The target is Thioredoxin-1 from Rosistilla: MKLRDLQTLTDSKDQFVLLEFYADWSPCRSLTPCELTAVAAAHQTPLVVEHIDVTQSPGASEAFMIDTVPSVLLYRGGTLFQRWDGPCNPLIIVQDFEQVITEWAVCEACHE

The starting nanobody, numbered sequentially along its chain: EVQLVESGGGLVQAGGSLRLSCVASGITISGKMLAWYRQPPGNERDWVATIWGGGTYYADSVKGRFTVSRDNAKNTLYLQMNSLEPEDTATYYCWDFNAHIWGQGTLVTVSS

Co-folded model of the target and the binder:
């Protein structure tokens, strides 16, 4: 995916976007897509997960200020809701994601 | 001012060897994730090699022929290129993943 397509994706107000920046030589990946998809479905909240290989996309790493791998960024409507830099327990990311979407769902201003 | 400066490129016959250098100033390279990329004429930059965390990692096309290393005392990243092929013709760039900076590049031309 080209950098401008990633920026368009993170600007979308129709869904949450999780970006995982990774490399084959990095520590374990931080995402568990199945659990994330299940949480999103349980809350009727659209989610897209994208995986960016930093060796193939150094421009994307610069644009998103990625200085370690893995790094995970949670976007909606151009807003960065949370990021996790460095190795992180994937289930903590699932818990944090669920917290974000629960709070977003009750926040009238956030839907704008 | 933070800079990466590549040198050591030139014209070499197929089967030959070259050693590229990337001298850093304004930053310390010790412990950093550093990489070599190359841009063949008329093409995009391709990943070549990375050094990080005591390990070295290579694109499949250069494995066994190229060796990345660093000398922390000289603040210099190296790329030893052996058994050069015409397909290795490119401008070679060093990249500091942590600082998001590129060098200016050094041209390698491999004649058949």
């Amino acid at each position: 995916m080209k950098l401008r397509d990633l920026q368009t994706l993170t600007d979308s107000k129709d869904q949450f976007v999780l970006l995982e920046f990774y490399a084959d030589w990095s520590p374990c990946r931080s995402l568990t897509p199945c659990e994330l998809t299940a949480v999103a479905a349980a809350h009727q909240t659209p989610l897209v997960v994208e995986h960016i290989d930093v060796t193939q996309s150094p421009g994307a790493s610069e644009a998103f200020m990625i200085d370690t791998v893995p790094s995970v960024l949670l976007y909606r409507g151009g807003t960065l809701f949370q990021r996790w830099d460095g190795p992180c327990n994937p289930l903590i990311i699932v818990q944090d994601f669920e917290q974000v979407i629960t709070e977003w769902a009750v926040c009238e201003a956030c839907h704008e | 001012e933070v800079q990466l400066v590549e040198s050591g490129g030139g014209l070499v016959q197929a089967g030959g060897s070259l050693r590229l250098s990337c001298v850093a100033s304004g930053i310390t390279i010790s412990g950093k994730m550093l990489a070599w990329y190359r841009q063949p004429p008329g093409n995009e930059r391709d990943w070549v090699a990375t050094i990080w965390g005591g390990g070295t990692y290579y694109a499949d096309s250069v494995k066994g022929r190229f060796t990345v290393s660093r000398d922390n005392a000289k603040n210099t990243l190296y790329l030893q290129m052996n058994s050069l092929e015409p397909e290795d013709t490119a401008t070679y760039y060093c990249w500091d993943f942590n600082a998001h900076i590129w060098g200016q590049g050094t041209l390698v031309t491999v004649s058949s």

All structures and effects on binding below were computed, not measured, and reflect a model's judgement of each predicted interface.

The first mutant was Y57→H/F97→Y/H100→R. The binder's Y57, in CDR2, had rested on target W25. In CDR3, F97 had touched target V54, S61 and I66 through T68, while H100 had met target E62 and M65 and hydrogen-bonded to the I66 backbone. Predicted affinity was higher, and this became the parent sequence. H57 stayed on W25. Y97 kept V54, S61 and D67 and gained a hydrogen bond to the V54 backbone, presumably through its hydroxyl. R100 lost the backbone bond but kept E62 and M65, placing a positive charge near an acid. Binder M33 and W52 also gained contact with target T68. No single substitution could be credited.

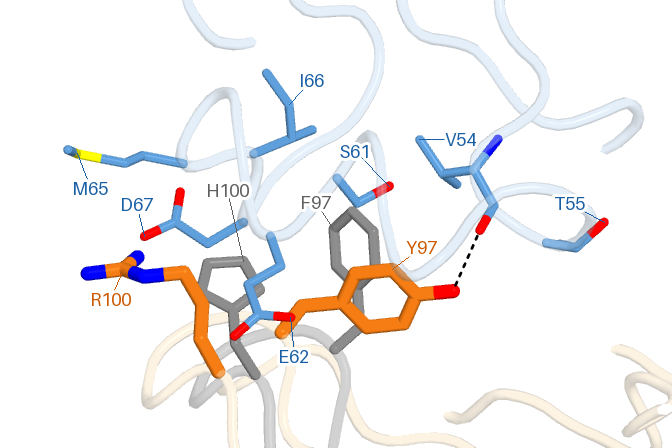
F97→Y/H100→R beside target V54, S61, E62 and M65, with old side chains gray, new ones orange and target residues blue. In every panel, a dashed line is a polar contact in that particular model; only those that persist from model to model count as bonds in the text.

H57→N/R100→L replaced the binder's ring on target W25 and its arginine on target E62 and M65. The mutant ranked far worse, and the model could not place it reliably. Losing either the ring or the charge may have been responsible.

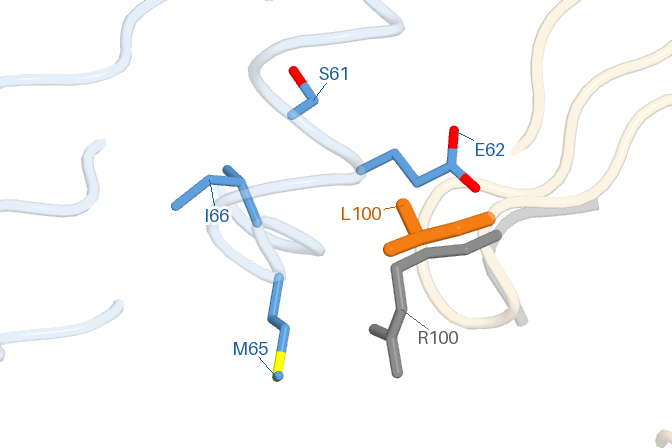
R100→L overlaid on the parent's pose, near target E62 and M65.

N98→R changed a CDR3 residue that hydrogen-bonded to target D67. By the model, this mutant was much less likely to bind, and it had no dependable pose. Arginine might seem a natural partner for aspartate, but in this parent it apparently could not make up for the asparagine.

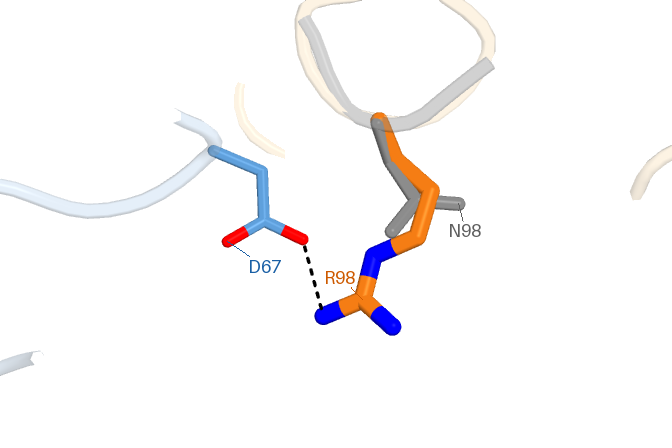
N98→R next to target D67.

In W52→S/G54→D/N98→R, the same substitution joined two in CDR2, where binder W52 had covered target W25, T68 and V69 and binder G54 had no stable contact. It underperformed badly in silico, with its placement uncertain. Serine would leave the tryptophan's patch largely bare, though N98→R had already been damaging alone.

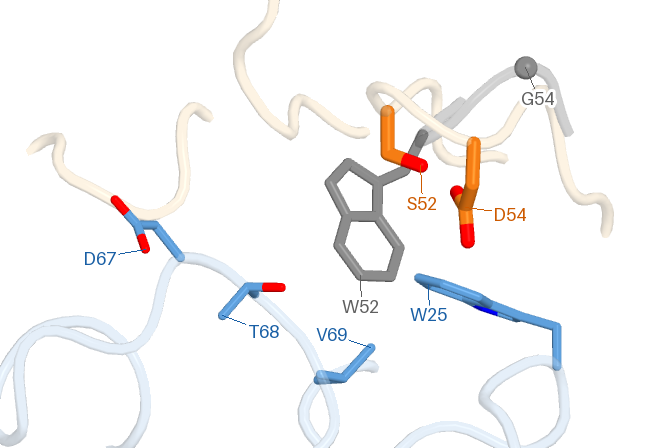
W52→S/G54→D with target W25, D67, T68 and V69.

Y97→Q removed the binder tyrosine that bonded to the target's V54 backbone and lay against V54, S61 and D67. Predicted affinity fell sharply, and no convincing complex emerged. Glutamine can donate a hydrogen bond, so polarity without a ring seemed insufficient.

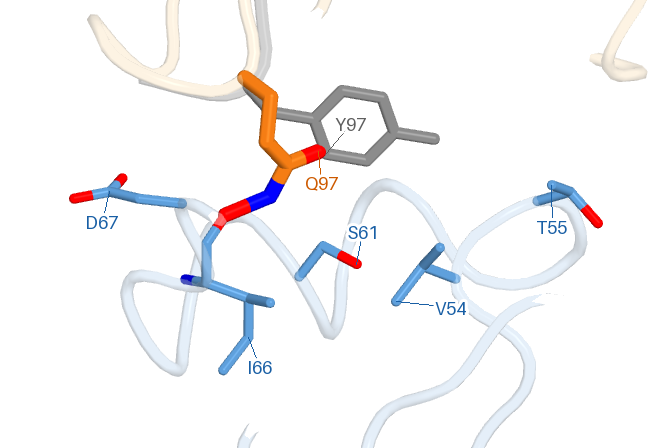
Y97→Q among target V54, S61 and D67.

T50→L/Y97→R/N98→Q altered that tyrosine, the asparagine bonded to target D67, and a CDR2 threonine touching target W25. The result was far inferior by the score and could not be docked with confidence. Arginine may have filled the tyrosine's place poorly, but the other changes clouded that reading.

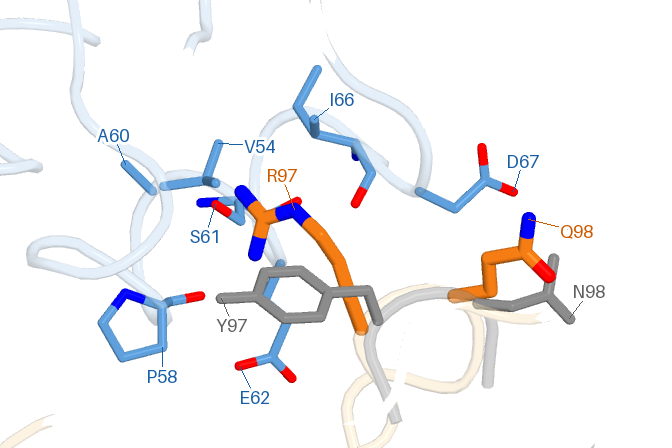
Y97→R/N98→Q overlaid on the parent's pose, near target V54, S61, E62 and D67.

K32→H/G54→D changed binder residues in CDR1 and CDR2, neither of which touched the target consistently. This mutant ranked better and became the parent sequence. The new residues made no lasting contact either, while binder N98 went from hydrogen-bonding with target D67 to simply resting against it. The contacts did not explain the gain; an effect on loop shape or overall charge was possible.

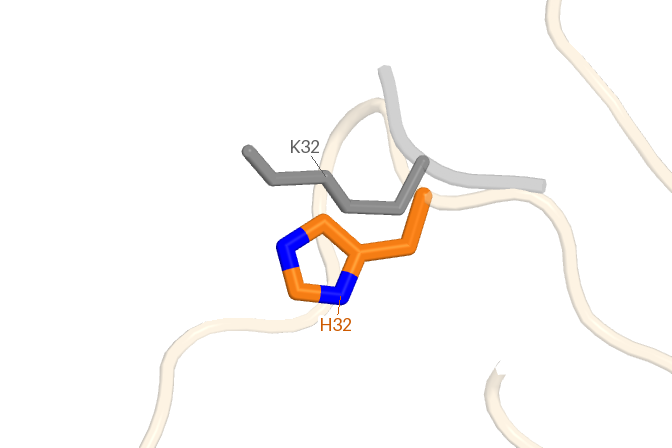
K32→H, with no target residue close enough to be drawn.

W52→F/Y97→W/R100→H shrank the binder's ring on target W25, T68 and V69, enlarged the one by target V54, and restored histidine beside target E62 and M65. The model judged binding much less likely and found no reliable arrangement. Since H100 had been tolerated at the start, the altered ring sizes were the likelier cause.

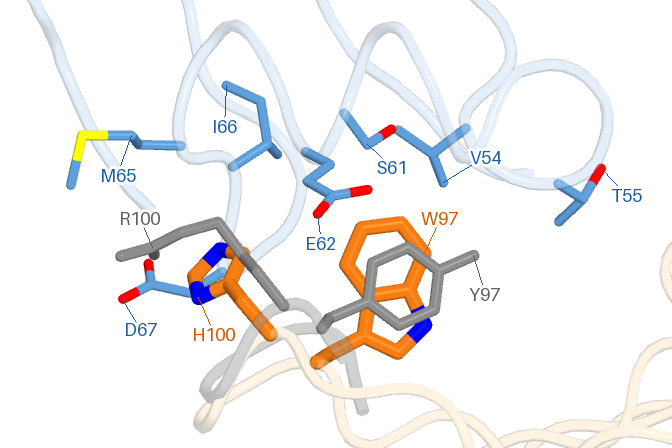
Y97→W/R100→H with target V54, S61, E62 and M65.

Next came T50→P/W52→M/N98→S. Binder T50 and W52 had both touched target W25, and N98 had touched target D67. Predicted affinity was far lower, with the pose unresolved. Proline could have distorted the CDR2 strand, and methionine lacks tryptophan's broad, flat face.

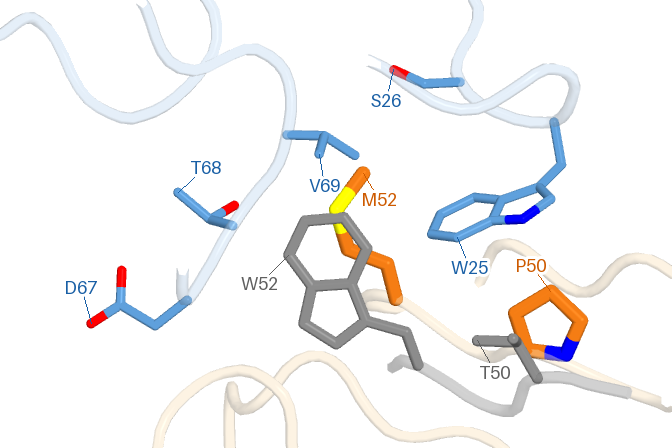
T50→P/W52→M near target W25, T68 and V69.

H57→W/Y97→N put a larger ring where the binder met target W25 and a small amide where it bonded to target V54. This pair ranked far below the parent and yielded no trustworthy pose. Asparagine was probably too short to stand in for tyrosine, although the tryptophan may also have contributed.

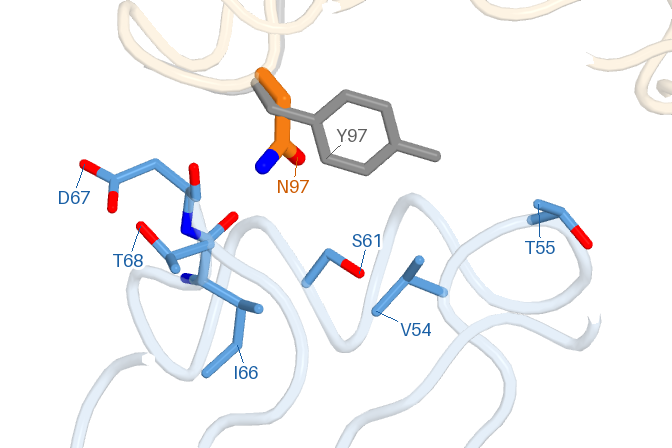
Y97→N overlaid on the parent's pose, near target V54, S61 and D67.

Y97→F/N98→D/R100→P rewrote the CDR3 residues facing target V54, D67 and E62, respectively. It underperformed by a wide margin in silico, and its position on the target was uncertain. Phenylalanine had supported a pose at the start, so suspicion fell more on placing an acid beside D67 and trading arginine for a rigid proline.

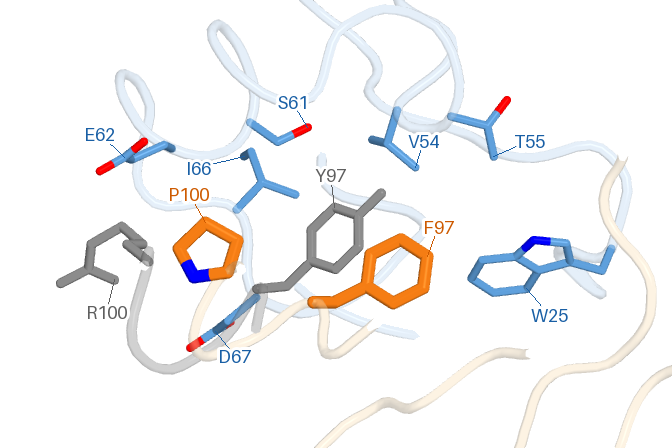
Y97→F/R100→P with target V54, S61, E62 and D67.

Y97→T kept a hydroxyl at the binder position contacting target V54, S61 and D67. The mutant was much less likely to bind, by the model, which settled on no clear pose. A hydroxyl so close to the main chain probably could not reach the V54 backbone.

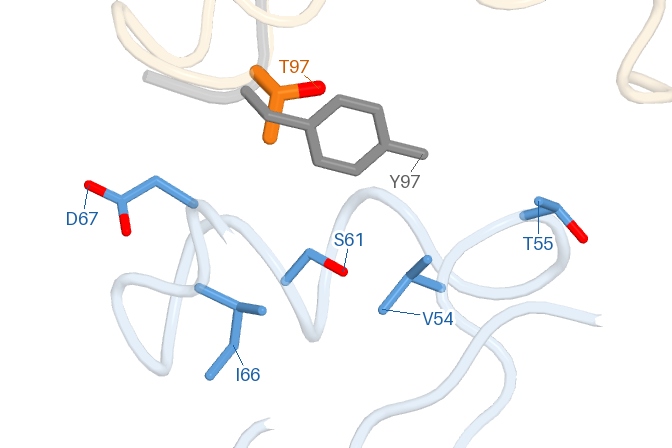
Y97→T among target V54, S61 and D67.

N98→R was then tried in the parent carrying H32 and D54, where the asparagine lay against target D67 without a hydrogen bond. It outperformed that parent in silico and was carried forward. R98 also lay against D67, plausibly with favorable charge attraction. The reversal from the earlier attempt pointed to a dependence on K32→H/G54→D, perhaps because there was no longer an asparagine bond to lose.

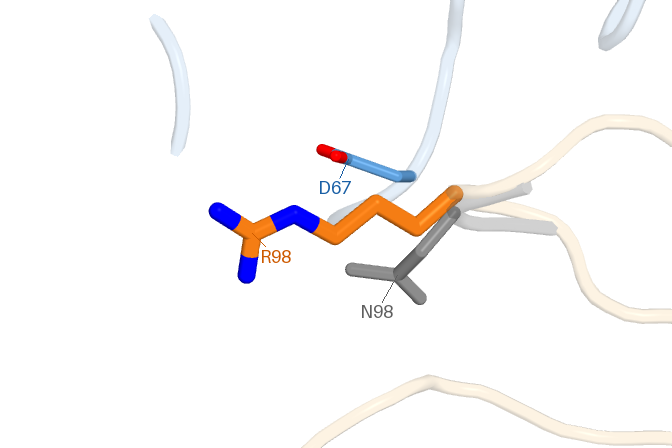
N98→R beside target D67.

M33→L/H57→N/R100→L combined an earlier pair, at the binder's contacts with target W25, E62 and M65, with a change to the CDR1 methionine spanning target W25, D67 and T68. It ranked far worse, without a credible pose. The pair had already fared poorly, so little could be learned about L33.

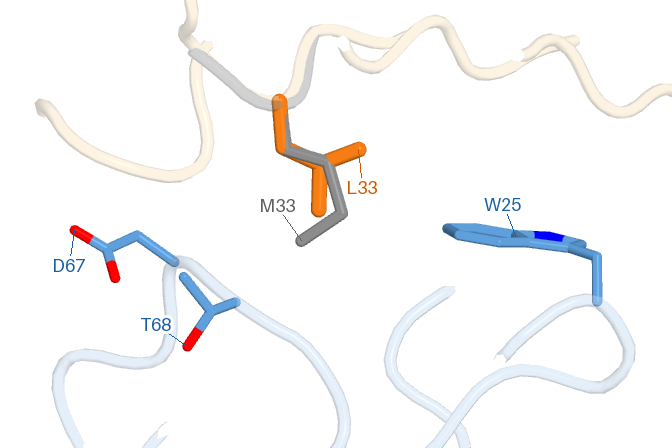
M33→L overlaid on the parent's pose, near target W25, D67 and T68.

Y97→L offered an aliphatic side chain in place of the binder's ring against target V54, S61 and D67. Predicted affinity dropped steeply, and the model could not seat the nanobody. Hydrophobicity alone apparently did not replace the tyrosine's shape and hydrogen bond.

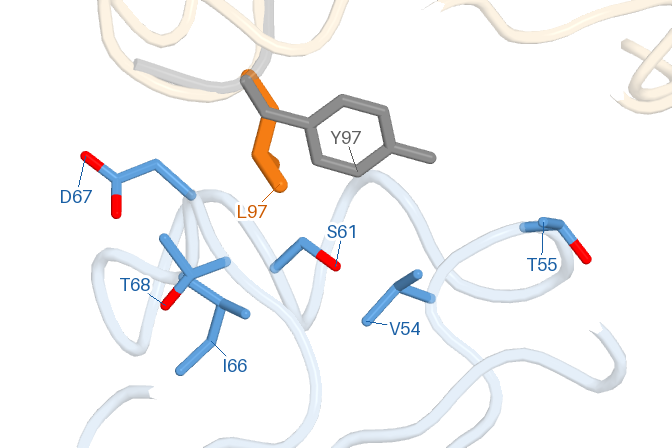
Y97→L overlaid on the parent's pose, near target V54, S61 and D67.

M33→V/H57→F changed two binder residues on target W25, the methionine also reaching target D67 and T68. The mutant was greatly inferior by the score and had no well-defined pose. Valine may have been too short to bridge those residues, though phenylalanine's share was unknown.

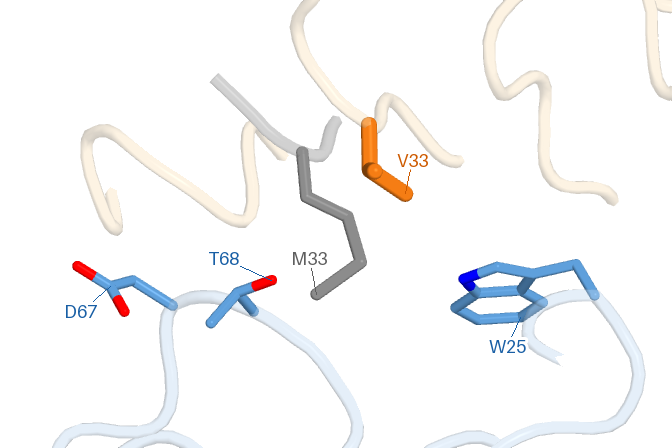
M33→V with target W25, D67 and T68.

T50→L/Y97→H enlarged the binder threonine on target W25 and put a smaller ring by target V54. Binding was predicted to be much weaker, with no assured placement. Leucine may have crowded W25, or histidine may have fallen short of the V54 backbone.

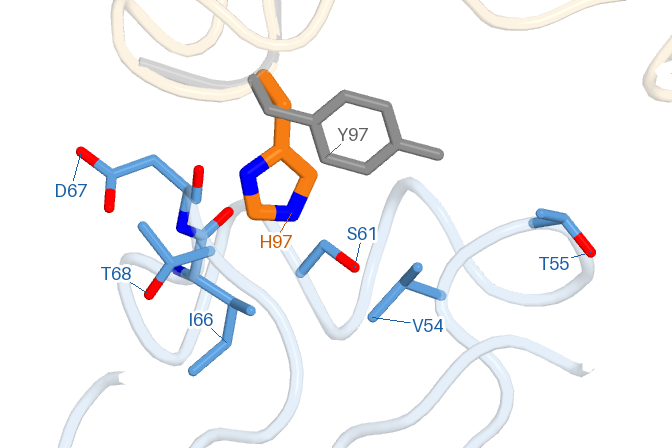
Y97→H overlaid on the parent's pose, near target V54, S61 and D67.

W95→Y/R98→Y replaced CDR3 residues resting on target E62 and D67, respectively. This mutant ranked worse, and the parent sequence was kept. Y95 only grazed target P58 and E62, Y98 still met D67, and binder framework Y37 no longer packed against target T55. Thinner packing or the loss of positive charge could account for the decline.

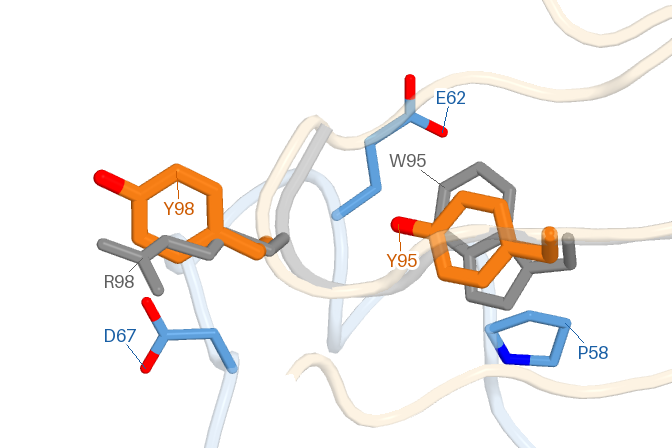
W95→Y/R98→Y near target P58, E62 and D67.

H57→F/Y97→T changed the binder's contacts with target W25 and with target V54, S61 and D67. It was far less likely to bind, by the model. The nanobody took a different pose, with F57 on target A109 and C110 and T97 making no consistent contact. Losing the tyrosine probably released it from the original site, in keeping with Y97→T alone.

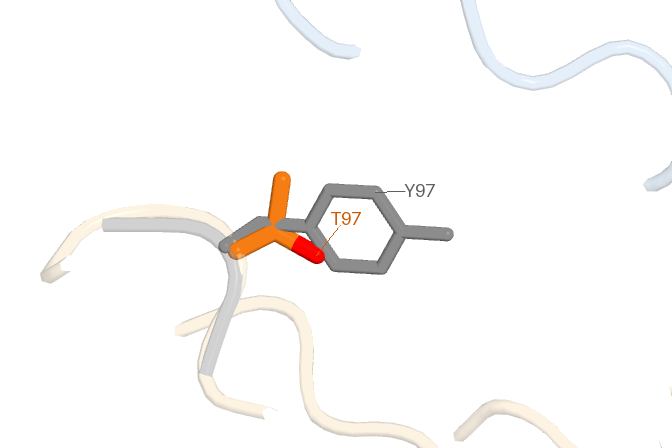
Y97→T with the parent laid onto the mutant's pose, and no target residue close enough to be drawn.

The best design carried K32→H/G54→D/Y57→H/F97→Y/N98→R/H100→R. It ranked far better than the start and had a confidently predicted interface.

Its sequence was: EVQLVESGGGLVQAGGSLRLSCVASGITISGHMLAWYRQPPGNERDWVATIWGDGTHYADSVKGRFTVSRDNAKNTLYLQMNSLEPEDTATYYCWDYRARIWGQGTLVTVSS

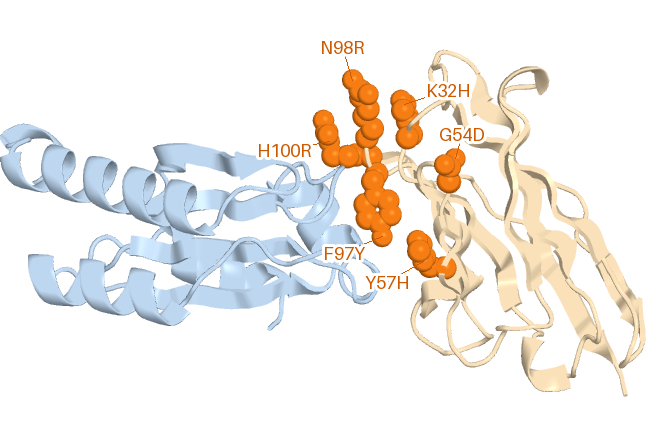
The whole final complex, with the target pale blue, the binder pale orange and side chains that differ from the start as orange spheres.

The predictions favored a binder that covered the target's W25 and its loop and helix surface from V54 to V69. The clearest preference was tyrosine at binder position 97, offering a ring to target V54, S61 and D67 and a hydrogen bond to the V54 backbone. Around target W25, they favored flexible M33, small T50, broad W52 and aromatic H57, though these were only changed in combinations. Binder W95 met target E62, while the untested framework residues Y37, W47 and W102 covered target T55 and P58.

The target's acidic D67 and E62 appeared to suit arginines at binder positions 98 and 100, but R98 helped only once H32 and D54 were present. The predictions argued against small or aliphatic replacements for Y97 and, less directly, against shrinking W52 or W95, putting proline at the interface, or placing an acid opposite target D67.